The chemical problem at this site on the immunity protein Imm1, from Pseudonocardiaceae, was one of mixed character: aromatic and aliphatic side chains lay among acidic and small polar ones, spread over strands and loops. A 90-residue minibinder had to accommodate both kinds of surface. All structures and binding effects described here were computed rather than measured, and they may be mistaken.

Target sequence: MTSTLARHESYDIAAMTDADALIAMMTTVNGERRTPEAGVLWWLFNSADPTHELIVGVRGDRGCLLWGTAEASFRPADGLNTDHVPYFTWQGHDFEQDPGVETPVERVYQAVREYVTTGQRPTCVQWVPAPL

Starting binder sequence: GVEYIPKFQDRLFMKDDDGEWVAADFDNGEYSVEVDDDNIIEIFDKDGNLLAKAKPSKVSKKGNFVPEIKVDDITFAVTKFKAGSEKVPV

A model of the two together, with the target as the first chain:
Amino acid sequence: MTSTLARHESYDIAAMTDADALIAMMTTVNGERRTPEAGVLWWLFNSADPTHELIVGVRGDRGCLLWGTAEASFRPADGLNTDHVPYFTWQGHDFEQDPGVETPVERVYQAVREYVTTGQRPTCVQWVPAPL
Amino acid sequence: GVEYIPKFQDRLFMKDDDGEWVAADFDNGEYSVEVDDDNIIEIFDKDGNLLAKAKPSKVSKKGNFVPEIKVDDITFAVTKFKAGSEKVPV
Repeated sequence: MTSTLARHESYDIAAMTDADALIAMMTTVNGERRTPEAGVLWWLFNSADPTHELIVGVRGDRGCLLWGTAEASFRPADGLNTDHVPYFTWQGHDFEQDPGVETPVERVYQAVREYVTTGQRPTCVQWVPAPL
Repeated sequence: GVEYIPKFQDRLFMKDDDGEWVAADFDNGEYSVEVDDDNIIEIFDKDGNLLAKAKPSKVSKKGNFVPEIKVDDITFAVTKFKAGSEKVPV
């Protein structure tokens, strides 16, 4: 896929107008993973409101979702994974993910689209507090 | 056995001339930040020179936002959100 979006570990949604380009890049990266059991993740932050961010990842037919705020972290209520799962940034930094953070990957793309377009916590996810 | 401890990602923002936040350490950014386990914040320029060292009293360890750190005529903000875990042996 010839995307105009350069590959980074994080993206500022305040500087972004095209959620489809971001999702296309993530989909391409998902297909390029050389280790099927390990995912790739990114930070989506909002420079217009830096008090929160969405952390997202892809790992085949699953992905991960965390919502960070100044006070707490949140995960999907119905997270699929019962164990820690390896996730790495695009540049190879290790950010292993806790139990209960994975969803079907289509939910990840839906959350990305919503966050980019609204700047607000995605409503397509039922969020619960994540423990440390 | 192993234990897992939280792993955080630090991020640095600065105010532009219009007072709007912009990322200061994202993609070709001119600055960087380190936040240690005691929430001591160090801000560096692109050459690695220390510009500021601060311990904000209002910041907790859980994914904090430090609203303003002023260095000369630049206003910074720092976030530290949990982004995963690290294994440690026990």

Every substitution was made in the binder, and each round was built on and compared with the best design so far.

In round 1, the Y4N mutant showed greatly diminished predicted binding. Y4, on the binder's first strand, had rested against target H84 and E96, whereas the variant yielded no reliable pose. The small amide probably could not replace the broad ring against these loop residues.

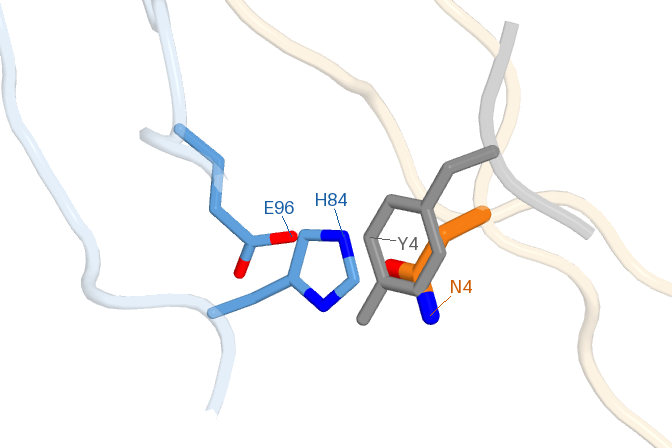
Y4N is shown near target H84 and E96, with the old side chain gray, the new one orange and target residues blue. Throughout, dashed lines are the polar contacts of just the one model drawn; the text counts only contacts that most of the models share.

Round 2 evaluated K7E, which severely hurt predicted binding. K7, on the same strand, had hydrogen-bonded to the backbone of target D94 and lain against F95. With glutamate, the complex could not be modelled confidently. A carboxylate cannot donate that hydrogen bond and may have been repelled by this acidic loop.

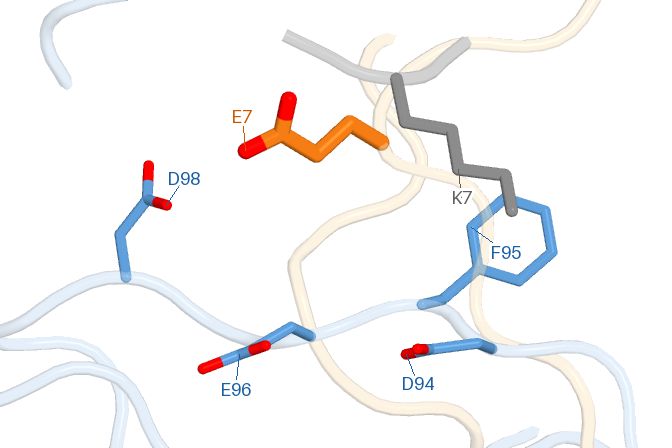
K7E, laid onto the earlier pose, is shown with target D94, F95, E96 and D98.

Once G63A was introduced in round 3, the design became a weaker binder in the model. The loop glycine had made no stable contact, and alanine only grazed target A70. Binder N64 gained a backbone hydrogen bond to A70, but binder R11 lost its salt bridge to target E53, and binder F13 left target S47. Restricting the loop may have disturbed the fit elsewhere.

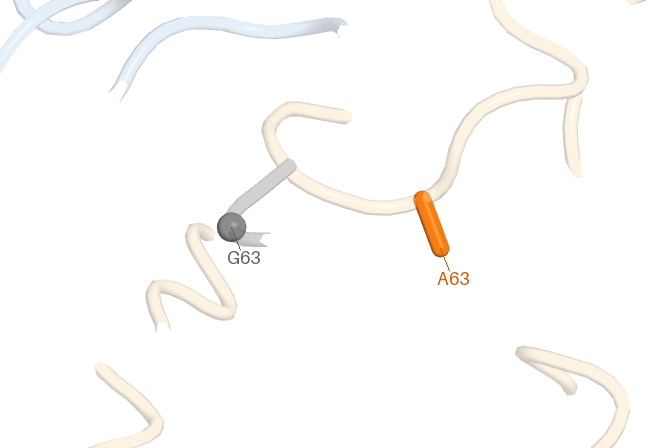
G63A is shown with the old binder laid onto the new pose and no target residue near enough to draw.

If K7H, from round 4, were made, binding would be expected to suffer badly. No dependable pose remained to replace the lysine's contacts with target D94 and F95. Because mostly neutral histidine failed as glutamate had, repulsion alone was an unlikely explanation; the position seemed to need lysine's reach, its positive charge or both.

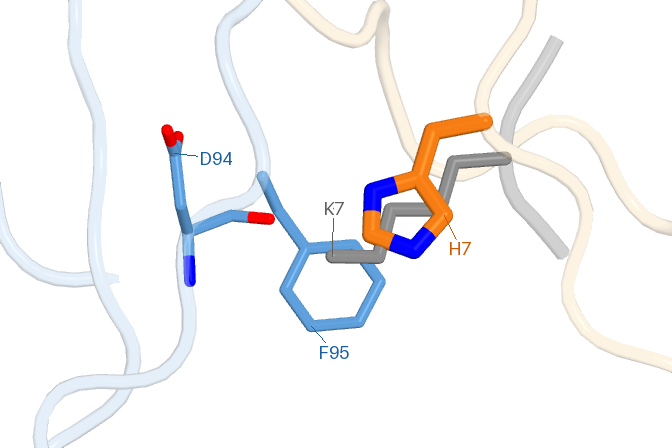
K7H is shown beside target D94 and F95.

The predicted outcome of F65L with T79I, in round 5, was a loss of binding. In the binder loop, F65 had only brushed target A70, while L65 and its neighbor N64 formed backbone hydrogen bonds with it. On strand 7, T79 had skimmed target P50, while I79 packed against T51 and A70. However, binder F13 lost target F45 and S47, and binder W21 lost P50. These losses apparently outweighed the gains, although neither substitution could be blamed separately.

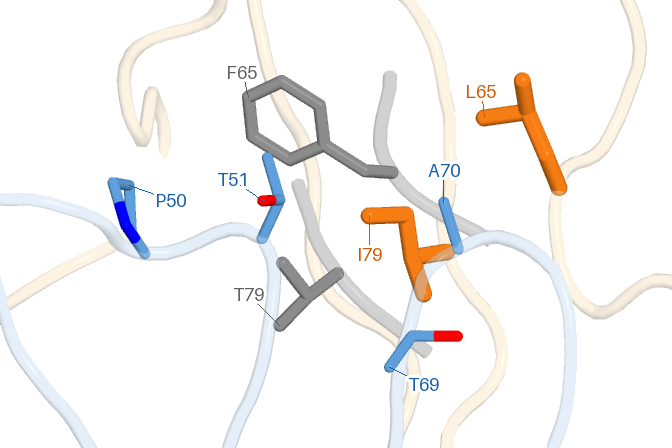
T79I and F65L are shown with target P50, T51, T69 and A70.

Round 6 combined F13A and K62N, and the computed verdict was strongly destabilizing for binding. F13, on strand 1, had covered target F45, S47 and P50; alanine scarcely reached P50. Loop residue 62 moved from glancing contact with target E71 and L132 to packing against A72. Binder A23 gained contacts with target S47, but binder R11 lost target S10 and F45, and binder F26 lost target S10. Removal of the ring was a plausible cause, but it was not tested alone.

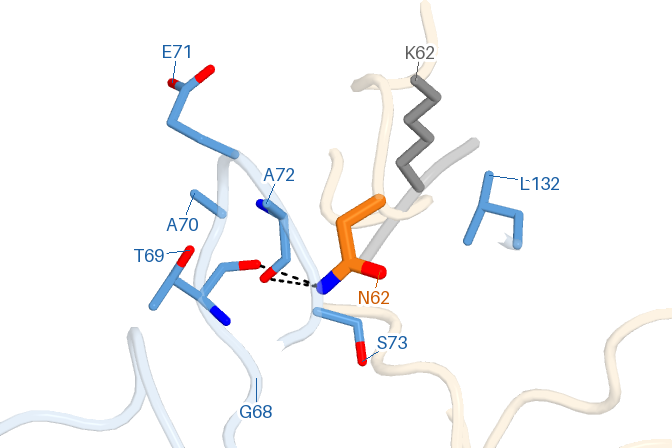
K62N is shown with target residues G68 to S73 and L132.

In round 7, the A77L mutant showed enhanced predicted binding and became the best design so far. A77, on strand 7, had made no lasting contact, whereas leucine reached target P50, a nonpolar ring well suited to an aliphatic partner. Binder R11 also gained packing with target W43, binder N64 a hydrogen bond to target S73, and binder V66 contact with target A70. The added bulk seemed to extend the interface without displacing existing contacts.

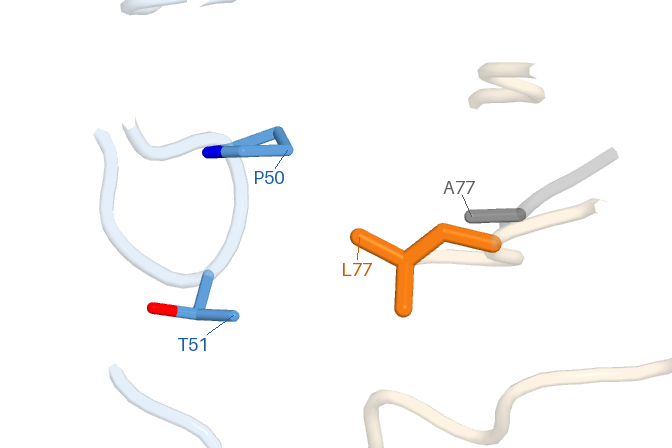
A77L is shown next to target P50 and T51.

Round 8 evaluated K82L, which helped predicted binding and was carried forward with A77L. This strand 7 residue exchanged a salt bridge with target D98 for packing against target S73, and binder Y4 lost a hydrogen bond to target E96. The contacts did not readily explain the gain, though exposed salt bridges often contribute little because water competes for both charges.

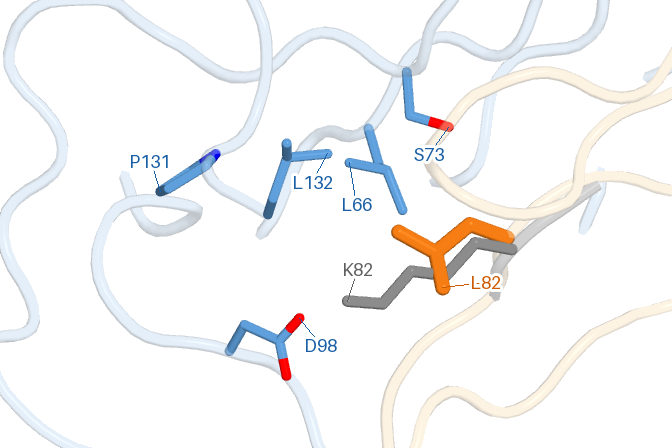
K82L is shown with target L66, S73, D98, P131 and L132.

With K87Y in round 9, the design was predicted to become a much weaker binder. K87, on strand 7, had made only marginal contact with target E96, yet the tyrosine variant could not be placed with confidence. So slight a contact left the result unexplained; lost attraction to the acidic target loop and poor accommodation of the ring were both possible.

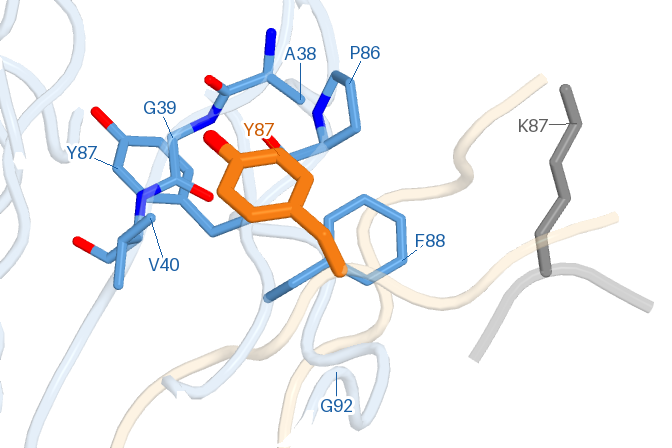
K87Y, laid onto the earlier pose, is shown near target A38 to V40, P86 to F88, and G92.

Binding would probably be severely compromised by A83L, modelled in round 10. A83, on strand 7, had nestled against target W43 and F95 and made a backbone hydrogen bond to Q97. Leucine kept these contacts and added target I55, while binder K87 packed against target E96. The contacts alone did not account for the decline, but the larger side chain may have crowded a space that a methyl group already fitted.

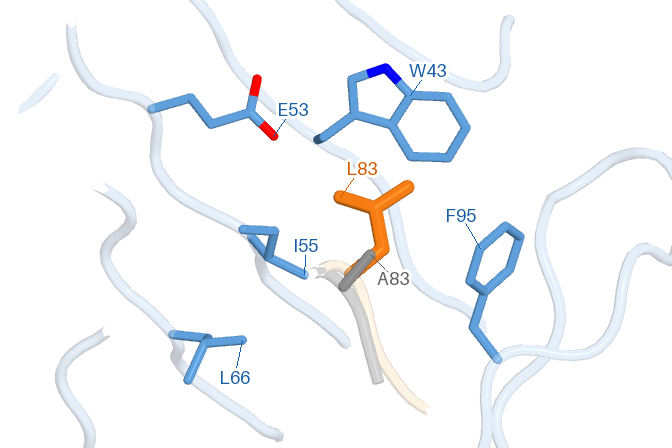
A83L is shown among target W43, E53, I55, L66 and F95.

The outcome of R11Q, in round 11, was a large predicted loss of binding. R11, on strand 1, had hydrogen-bonded to target S10, lain against W43 and F45, and formed a salt bridge with E53. Glutamine gave no trustworthy pose. Being shorter and uncharged, it presumably could not engage both the aromatic rings and the carboxylate as arginine had.

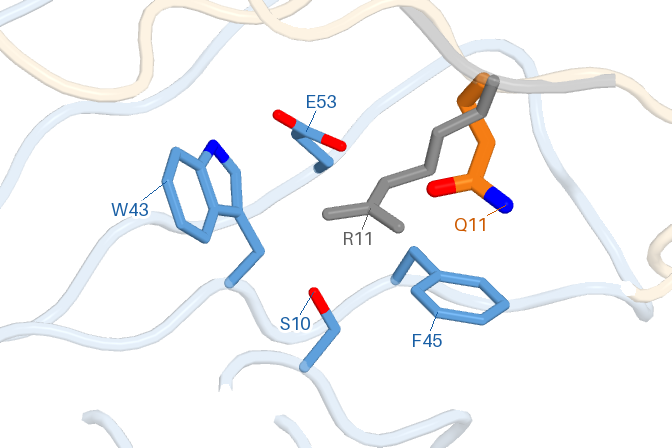
R11Q, laid onto the earlier pose, is shown with target S10, W43, F45 and E53.

For K62F in round 12, the computed verdict was essentially neutral, and the substitution was not retained. By this stage, binder K62 hydrogen-bonded to the backbone of target P131 and packed against P131 and L132. Phenylalanine made only faint contact with them, suggesting that these interactions at the target's C-terminus contributed little.

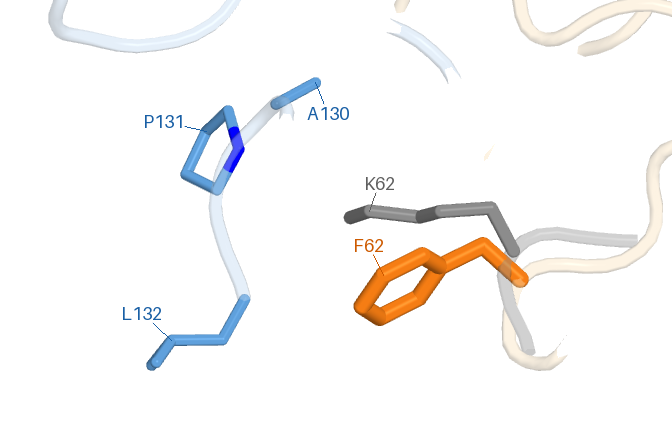
K62F is shown with target A130, P131 and L132.

In round 13, the Y4D and K62R double mutant showed sharply diminished predicted binding. No credible pose emerged to replace the contacts of binder Y4 with target H84 and E96, or of binder K62 with target P131 and L132. Round 1 made the loss of tyrosine the likelier cause, perhaps aggravated by placing an acid near E96, but the effects were not separated.

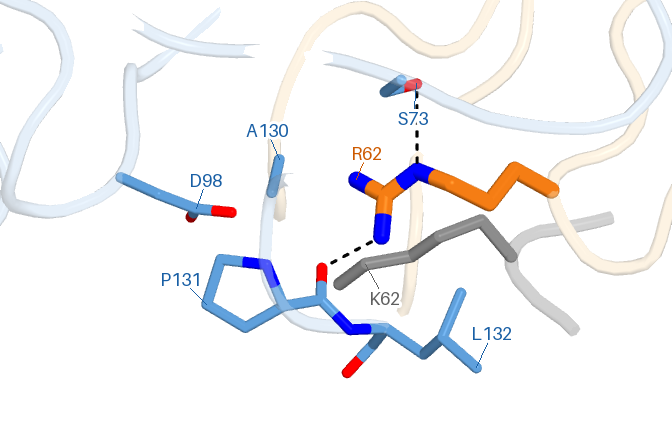
K62R is shown with target S73, D98, A130, P131 and L132.

Round 14 evaluated A23S, which neither clearly helped nor hurt predicted binding and was not kept. A23, on strand 2, had packed against target F45, whereas serine only skirted target S47. The methyl contact therefore appeared to be a minor one.

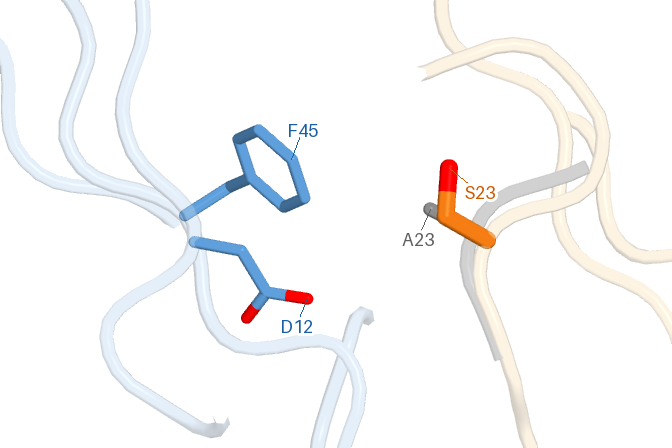
A23S is shown near target D12 and F45.

Once D10S and K62N were introduced in round 15, the design became a tighter binder in the model, and both were carried forward. Binder position 10, on strand 1, made no persistent contact before or after. Position 62 gave up target P131 and L132 for a hydrogen bond to target S73, a natural partner for a short amide. Removing a negative charge may also have helped against an acidic target, so neither substitution could be credited alone. The result did suggest that F13A had driven the loss in round 6, although the backgrounds differed.

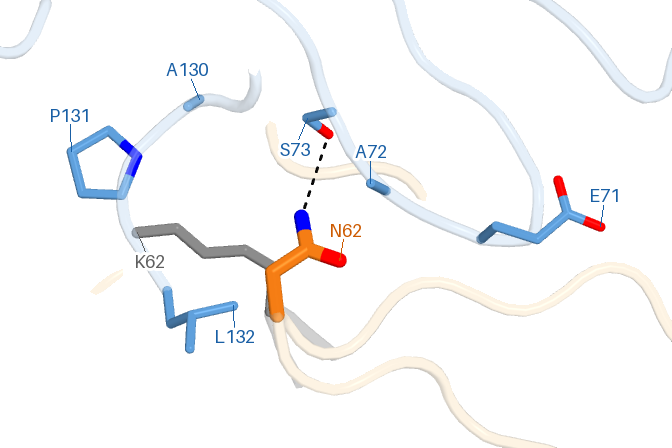
K62N is shown with target E71, A72, S73, A130, P131 and L132.

If Q9E and F81L, from round 16, were made together, binding would be expected to weaken greatly. Q9, on strand 1, had packed against target W43, and F81, on strand 7, against target T51, H52, E53, G68 and T69. Neither replacement held a stable contact. The pose shifted, binder R11 lost its hydrogen bond to target S10, and binder A23 left target F45. The added charge, the missing ring or both could have been responsible.

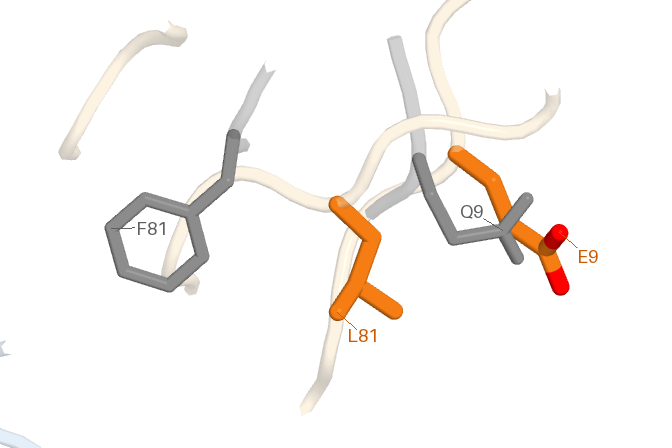
F81L and Q9E are shown with the old binder laid onto the new pose and no target residue near enough to draw.

The best design overall came from round 15 and carried D10S, K62N, A77L and K82L. It had a confidently modelled interface and was predicted to bind far better than the starting design.

Final binder sequence: GVEYIPKFQSRLFMKDDDGEWVAADFDNGEYSVEVDDDNIIEIFDKDGNLLAKAKPSKVSKNGNFVPEIKVDDITFLVTKFLAGSEKVPV

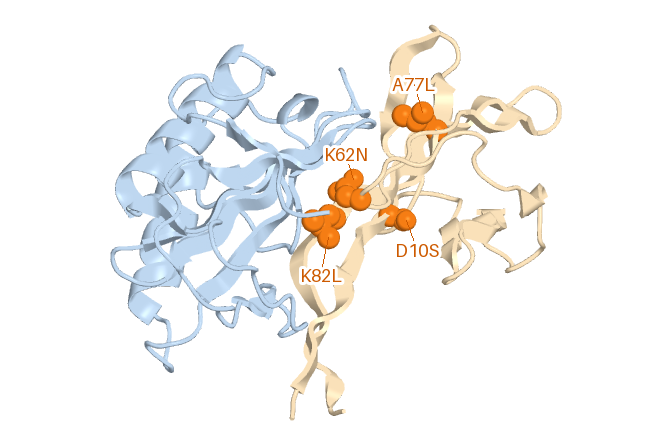
The final complex is shown with the target pale blue, the binder pale orange and the side chains that differ from the start as orange spheres.

Overall, the predictions favored an interface carried by binder strands 1 and 7. The clearest preferences were for an aromatic ring at position 4 against target H84 and E96, lysine at 7 against target D94 and F95, arginine at 11 spanning target W43, F45 and E53, and a small side chain at 83 against target W43 and F95. Binder S85 supplied hydrogen bonds to target E96 and D98 but was never varied. Paired substitutions supported, less directly, keeping binder Q9 and the phenylalanines at 13 and 81.

At the margins, the predictions favored leucine at binder position 77 on target P50 and at 82 beside target S73. Asparagine at 62 with serine at 10 was favored as a pair, while positions 23 and 62 tolerated some change. The models disfavored acidic or shorter replacements for the contacting residues of strand 1, extra bulk at 83, replacing binder G63 with alanine or K87 with tyrosine, and new contacts at target A70 that came at the expense of the binder's hold on target F45, S47, P50 or E53.